Client: My target is a PTS sugar transporter subunit IIB from Bacillota: MEIGLIRVDSRLIHGQVITKWLNYSKANVIVVVDDELSKDSFMSEIYTASAPNGIVVEILSIDDFMKNTVTHKYSNKRLLILLKNIETVYELYLRQFKMKHIQLGGLPSGVGKKAIYKAIYLNEEEINKLRDIANSGVYIDMQVIPEDTKSDLMKMIK

My starting design is an 87-residue minibinder: MSEEELKELEEAYKEILELVKTEEQKEAVRRLYELVKGWKGGLKLMKILLGFVKEQVEFDDNDYILDFIAAAQKLVKRLKKEEEEEQ

This is the structural model for those sequences.
């Protein structure tokens, strides 16, 4: 199993963005990890239908994703892993999923959230979770579209 | 579809039309509405689209709405066909 990109983006699968990030990461499988979406077959089918032809899309619970990484289901596969929010990537971290790099994409504003970089908003709890992940040796950057300059999260939040 | 459900569907449809910005988006929403009007899953789908559109206004990314609607149309056509074949 190779990881092409781990992206946190509240929009998950997103037309032109999916094609660009697939090309950028050289991924051949899209894996969405989301407990609620994995239980909603109607929404899952909409997201699956949004993917380009010839790209496998899997929408999995956290438990099922972790099982698949242990069973080597993704032999000879390069994954684009999409997560909706910081809570999900933190849960993968707590479950000891090995990550070298996490990219933050669009995350919406809300109560108690601060604008960190472009369309990326985080509250204090999310910042603390990302700090824990970064302190374990994971590089975290921010890039909404591939044409954007990458921005290092830890430099922006100090 | 009951009269109450059709009324709720029309209310969701009208709210979506007020939120989307371009004429291309509005036309895509109209086509989806005509496709789901009278279909048993239509109210659920239009409520999902309403929630999706509300999230997208914060990103100012109009192409994503069109892609989502196109995927929804494809799904509805398939589900309606499967229901006809099961009956």
């Amino acid at each position: 199993m190779e990881i092409g990109l781990i992206r946190v983006d509240s929009r998950l699968i997103h037309g032109q963005v999916i094609t660009k990030w697939l090309n950028y990461s050289k991924a051949n499988v899209i894996v969405v990890v989301d407990d609620e979406l994995s239980k909603d077959s109607f929404m899952s089918e909409i997201y699956t239908a949004s993917a380009p032809n010839g790209i496998v899309v899997e929408i999995l619970s956290i438990d099922d994703f972790m099982k698949n990484t242990v069973t080597h289901k993704y032999s000879n596969k390069r994954l684009l892993i999409l997560l909706k929010n910081i809570e999900t990537v933190y849960e993968l971290y707590l479950r000891q999923f090995k990550m070298k790099h996490i990219q933050l994409g669009g995350l919406p504003s809300g109560v108690g959230k601060k604008a960190i970089y472009k369309a990326i908003y985080l509250n204090e709890e999310e910042i603390n979770k990302l700090r824990d992940i970064a302190n374990s040796g994971v590089y975290i950057d921010m890039q909404v579209i591939p044409e954007d300059t990458k921005s290092d999260l830890m430099k922006m939040i100090k | 579809m009951s009269e109450e459900e059709l009324k709720e569907l029309e209310e969701a449809y009208k709210e979506i039309l007020e939120l989307v910005k371009t004429e291309e988006q509005k036309e895509a929403v109209r086509r989806l509405y005509e496709l789901v009007k009278g279909w048993k899953g239509g109210l659920k789908l239009m409520k999902i689209l309403l929630g999706f559109v509300k999230e997208q206004v914060e990103f100012d990314d109009n192409d994503y709405i069109l892609d989502f609607i196109a995927a929804a149309q494809k799904l509805v056509k398939r589900l309606k066909k499967e229901e006809e074949e099961e009956q």

Where does it sit?

Consultant: Its helices 3 and 4 cover a hydrophobic patch formed by target Phe42, Met43 and Ile46, with a salt bridge from binder Arg78 to target Glu45 alongside. They also reach target loops carrying Arg11, His14, Gly15 and Gly106 to Ser109. All structures here are computed, and each effect on binding comes from a calculated score rather than a measurement. We compare each design with the best so far, called the reference.

Client: What does Y64S do? Binder Tyr64, in helix 4, lies against target Arg11 and His14.

Consultant: Predicted affinity is about the same, so the starting design remains the reference. Ser64 keeps the His14 contact and loses Arg11, suggesting that the ring adds little in this arrangement.

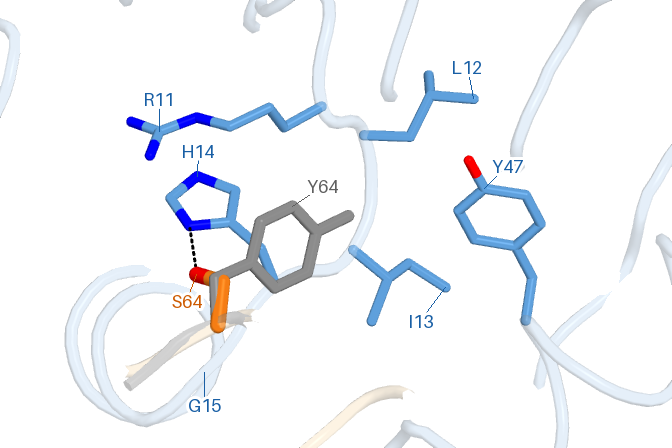
Y64S near target Arg11 and His14, with the old side chain gray, the new one orange and target residues blue. Only one of the repeated predictions is pictured each time, with dashes for its possible hydrogen bonds; the text follows the consensus of the predictions, so the two can differ.

Client: And E58A? Binder Glu58, in helix 3, hydrogen-bonds to target Ser109.

Consultant: The predicted effect is neutral, and Glu58 stays. Alanine only grazes target Pro108 and Ser109. The lost hydrogen bond may be worth little because water can satisfy both partners.

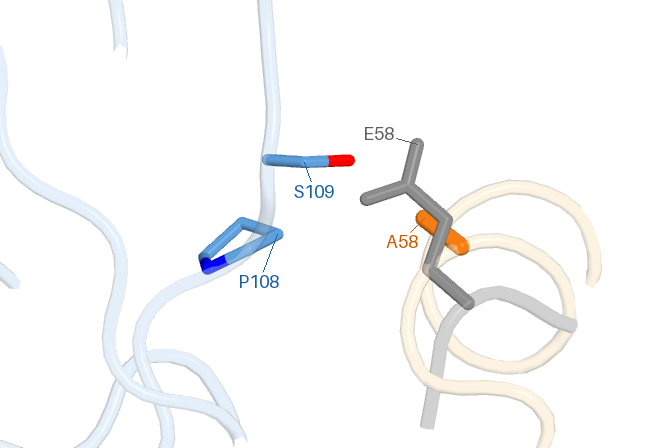
E58A beside target Pro108 and Ser109.

Client: How about I16V, F59D, D67F and F68I together? Binder Ile16 has no lasting target contact. Phe59 rests on target Arg11, Gly106 to Pro108 and Ala119, Asp67 on target Gly15, and Phe68 on target Met43 and Ile46.

Consultant: The design is about level by the score, so none is kept. Asp59 forms a salt bridge with target Arg11, Phe67 brushes Ser50, and Ile68 retains only Ile46. Binder Gln56 also gains contact with target His14. These gains may offset the lost packing.

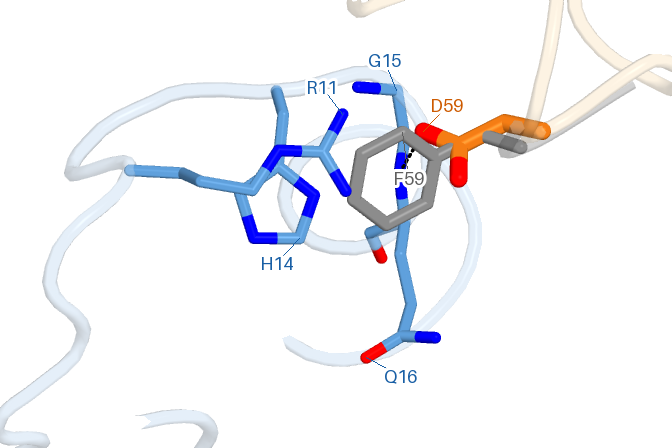
F59D with target Arg11, His14, Gly15 and Gln16.

Client: What about K44V? Binder Lys44, in helix 3, leans on target Phe42.

Consultant: It is predicted to bind worse, so Lys44 stays. No reliable pose emerges to explain why. Valine is short and branches near the backbone, so it may reach the ring less well or weaken the helix.

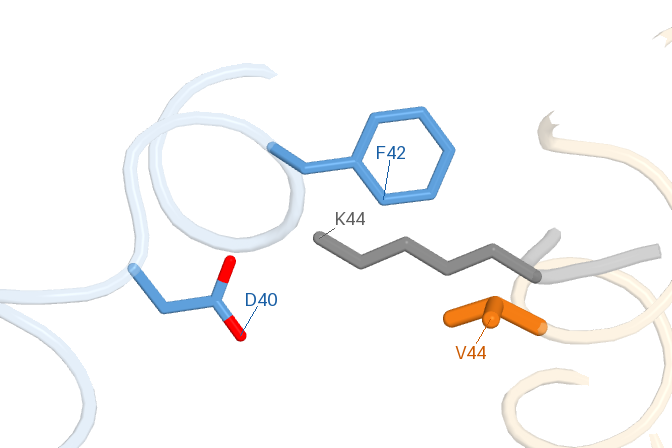
K44V near target Asp40 and Phe42.

Client: What happens with D67L? Binder Asp67, in helix 4, touches target Gly15.

Consultant: Predicted affinity rises, and this becomes the reference. Leu67 only skims target Ser50, so direct contacts hardly explain the gain. Leucine may help by favoring the helix or by removing a charge from the interface.

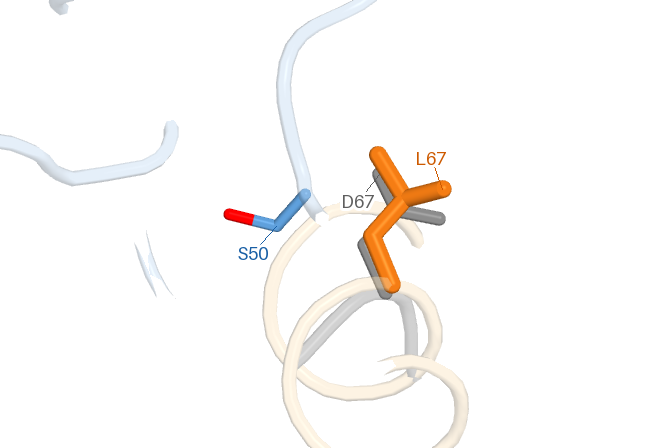
D67L beside target Ser50.

Client: Suppose we add Q25R, L45I, A72M and L75F. Binder Gln25 has no regular target partner, Leu45 meets target Phe42, Ala72 just reaches target Ile46, and Leu75 covers target Phe42, Glu45 and Ile46.

Consultant: The predicted effect is strongly negative, and the reference stands. The binder cannot be placed with confidence. Reshaping both leucines against target Phe42 may spoil the fit, but no single replacement can be blamed.

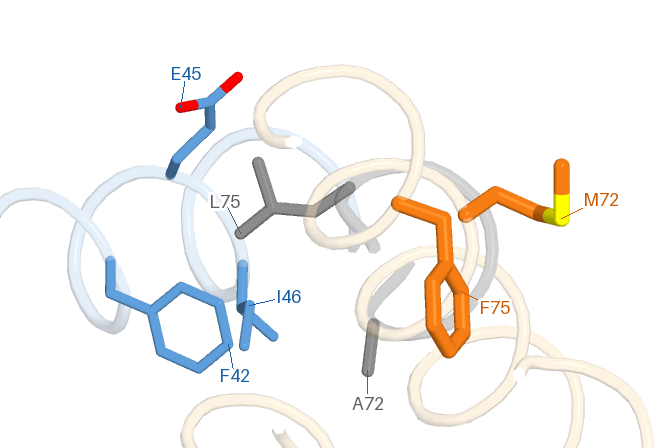
L75F and A72M with target Phe42, Glu45 and Ile46.

Client: And F59G, A71L, L75V and L79A? In this reference, binder Phe59 touches target Arg11, and Ala71 faces target Ile46, Ala49 and Ser50. Binder Leu75 and Leu79 share target Phe42, with Leu75 also on Glu45 and Ile46.

Consultant: The combination is computed to be unfavorable and is dropped. Without a dependable pose, I can only infer that the smaller side chains give up packing, while leucine may crowd the space alanine fills.

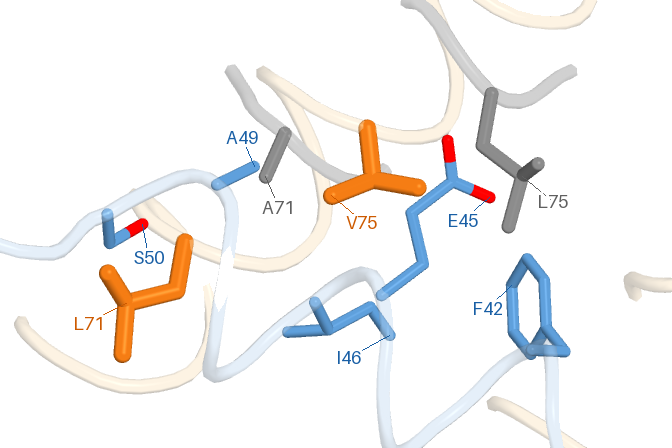
L75V and A71L among target Phe42, Glu45, Ile46, Ala49 and Ser50.

Client: What of L45I with F68E? Binder Leu45 contacts target Phe42, and Phe68, in helix 4, contacts target Met43 and Ile46.

Consultant: Predicted affinity falls, so neither is kept. Ile45 still meets Phe42, while Glu68 lies against target His14 and hydrogen-bonds to the Gly15 backbone. The binder shifts: its Ile48 and Phe52 gain target Ile46, but its Tyr64 loses target Ile13 and Ile18. The new contacts apparently fail to repay the lost ones.

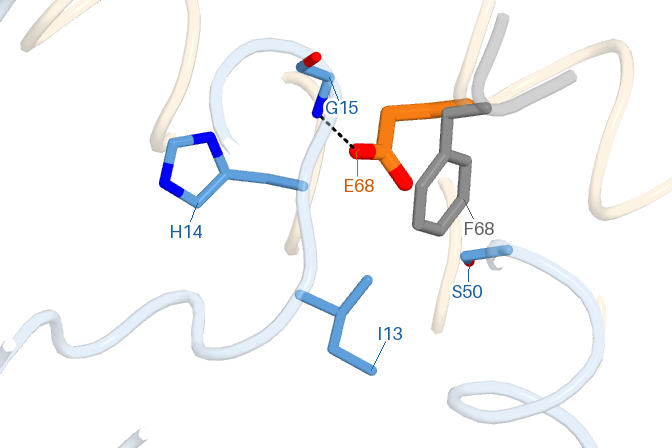
F68E with target Ile13, His14, Gly15 and Ser50.

Client: And F68K alone, replacing that same ring on target Met43 and Ile46?

Consultant: This design is inferior by the score, and the reference is unchanged. Its placement is uncertain. In these surroundings, lysine may bring a charge to the hydrophobic patch without finding polar partners.

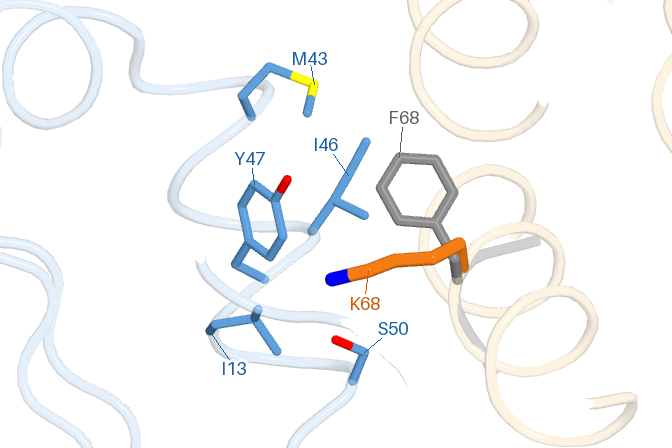
F68K near target Met43, Ile46, Tyr47 and Ser50.

Client: How do Y64E and F68L fare? Binder Tyr64 now rests on target Ile13, His14 and Ile18, and Phe68 still on target Met43 and Ile46.

Consultant: The design is predicted to bind far worse and is set aside. No trustworthy pose is available. Removing both rings probably costs nonpolar packing, and glutamate would be a poor neighbor for the isoleucines.

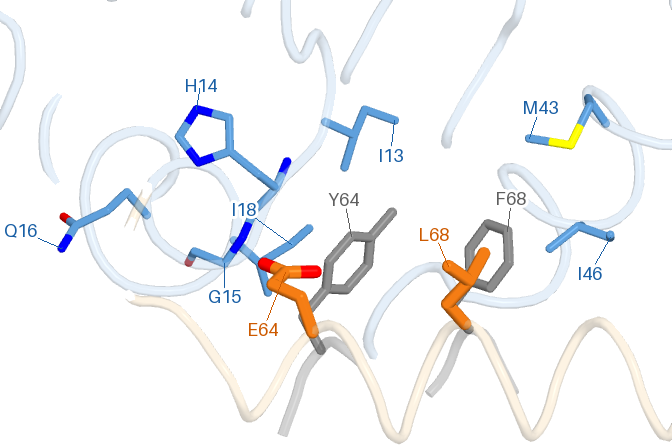
Y64E and F68L with target Ile13, His14, Ile18, Met43 and Ile46.

Client: What about Y64K by itself, at that contact with target Ile13, His14 and Ile18?

Consultant: Predicted affinity falls sharply, so Tyr64 stays. Again the pose is unresolved. Serine is tolerated in the starting design, so the trouble may be charge, or tyrosine may matter more now that it touches the isoleucines.

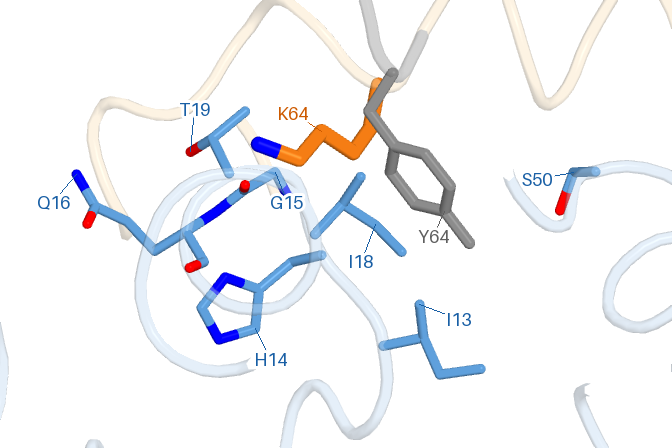
Y64K near target Ile13, His14 and Ile18.

Client: Consider E58V, L67D, F68M and L75F. Here binder Glu58 makes a salt bridge with target Arg11, and Leu67 grazes target Ser50. Phe68 covers target Met43 and Ile46, and Leu75 target Phe42, Glu45 and Ile46.

Consultant: The predicted effect is negative, and none carries forward. In a shifted pose, Val58 has no stable partner, Asp67 hydrogen-bonds to the target Gly15 backbone, and Met68 meets target Ile46 and Tyr47. Phe75 retains only Glu45, and binder Leu79 also leaves target Phe42. Uncovering that ring is a plausible cost.

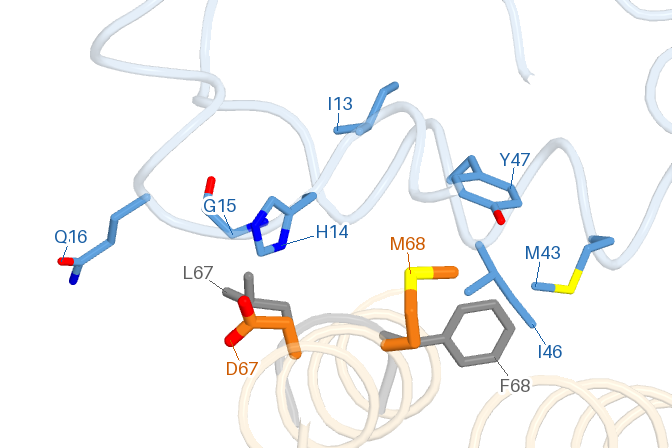
F68M and L67D with target Gly15, Met43, Ile46 and Tyr47.

Client: What does A72M do alone? Binder Ala72, in helix 4, scarcely reaches target Ile46.

Consultant: It is computed to be favorable and joins D67L in the reference. Met72 settles against Ile46, probably filling space that alanine leaves empty. This suggests that the earlier loss involving A72M comes from its companions or from the combination.

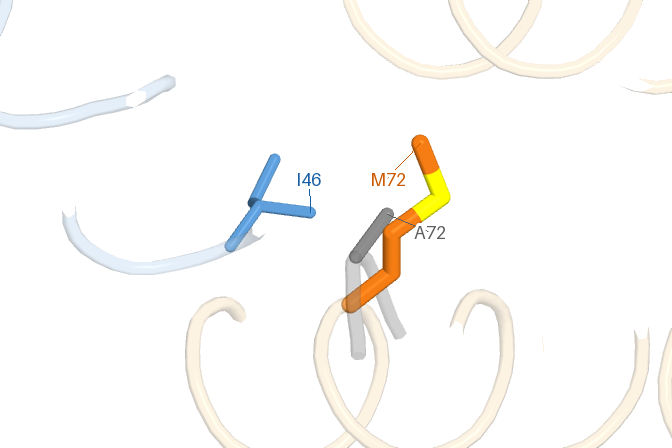
A72M beside target Ile46.

Client: And E34R? Binder Glu34, in helix 2, makes no persistent target contact.

Consultant: Predicted affinity is essentially unchanged, so Glu34 stays. Arginine finds no partner on the target either, which likely explains why reversing the charge matters so little.

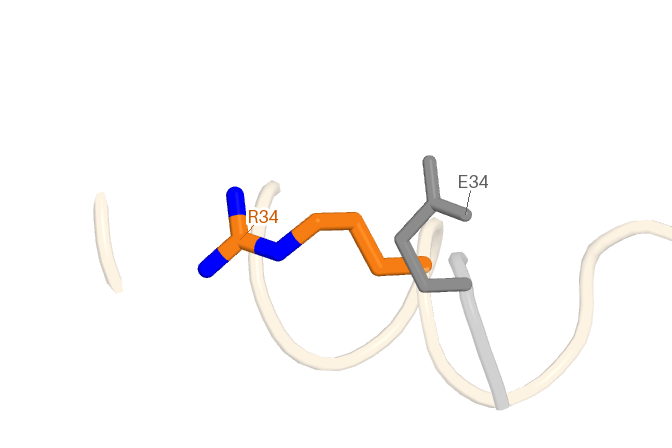
E34R, with no target residue close enough to be drawn.

Client: What about I16T, Q56N, F68K and E84K? Binder Ile16 and Glu84 lack regular target contacts. Gln56, in helix 3, hydrogen-bonds to the target Gly15 backbone, and Phe68 now lies on target Ile46 and Tyr47.

Consultant: This design is superior by the score, and all four enter the reference. Thr16 and Lys84 remain unengaged, while Asn56 hydrogen-bonds to target Arg11. Lys68 lies along target Tyr47 and hydrogen-bonds to Ser50 and the Ile13 backbone. The pose shifts, bringing binder Phe52 onto target Met43 and Ile46, and binder Lys44 onto target Phe42.

Lysine may suit position 68 here, despite its earlier loss, because its amino group has partners and Phe52 covers the hydrophobic patch. The credit cannot be assigned to one replacement, though.

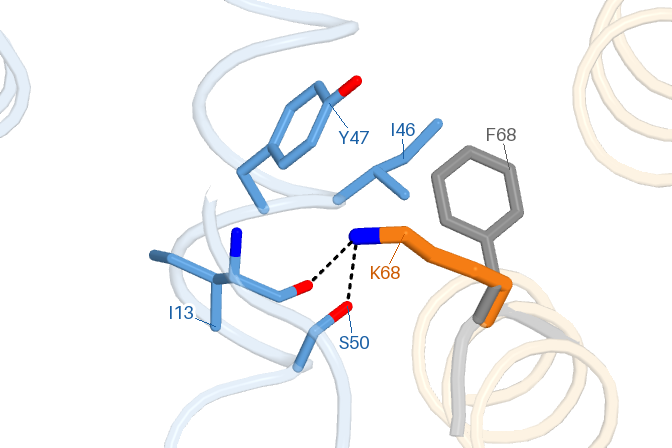
F68K with target Ile13, Ile46, Tyr47 and Ser50.

Client: How about L35Q and G41L? Neither binder Leu35, in helix 2, nor Gly41, in helix 3, consistently touches the target.

Consultant: The design is predicted to bind better and becomes the reference. Gln35 stays out of contact, while Leu41 reaches target Phe42. Added nonpolar packing around that ring is the likelier cause, although neither replacement appears alone.

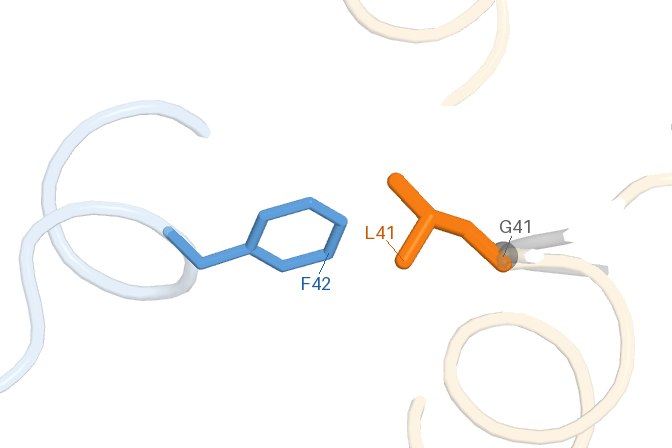
G41L beside target Phe42.

Client: And K44L with F59Y? Binder Lys44 touches target Phe42, while Phe59 nestles among target Arg11, Gly106, Leu107, Pro108 and Ala119.

Consultant: The pair is computed to be unfavorable, so the reference holds. Leu44 still meets Phe42. Tyr59 keeps Arg11 and hydrogen-bonds to target Ser10, but loses the other contacts. Its hydroxyl may draw the ring out of its niche, though losing Lys44 could also contribute.

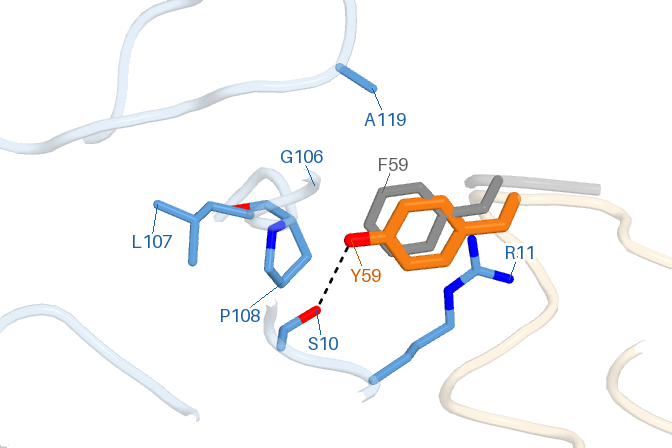
F59Y with target Ser10, Arg11, Gly106 to Pro108 and Ala119.

Client: Which design is best overall?

Consultant: The one carrying I16T, L35Q, G41L, Q56N, D67L, F68K, A72M and E84K. It is predicted to bind far better than the start, with a confidently modelled interface. Its sequence is: MSEEELKELEEAYKETLELVKTEEQKEAVRRLYEQVKGWKLGLKLMKILLGFVKENVEFDDNDYILLKIAAMQKLVKRLKKEEKEEQ

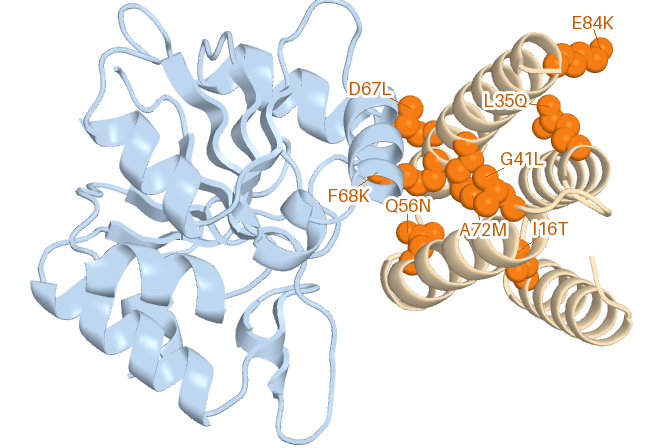
The final complex, with the target pale blue, the binder pale orange and side chains that differ from the start as orange spheres.

Client: So what does this target want from a binder?

Consultant: The predictions favor broad nonpolar cover of its helical patch. Binder Leu41, Leu45, Ile48, Leu75, Leu79 and the long chain of Lys44 surround target Phe42. Binder Phe52, Met72 and the small Ala71 meet target Ile46, and Arg78 pairs with target Glu45 nearby.

At the target's loops, the favored design mixes packing with polar contacts. Binder Phe59 fits between target Arg11 and the Pro108 loop, Tyr64 and Leu67 lie against target His14, and Asn56 and Asp61 give target Arg11 polar partners. Lysine at binder position 68 is favored only in a setting where it finds hydrogen bonds and Phe52 covers the patch.

The predictions argue against valine at binder position 44, a charge at 64, and combinations that swap out Leu75. They also caution against trading packing for a hydrogen bond, since several designs gain one and still lose predicted affinity.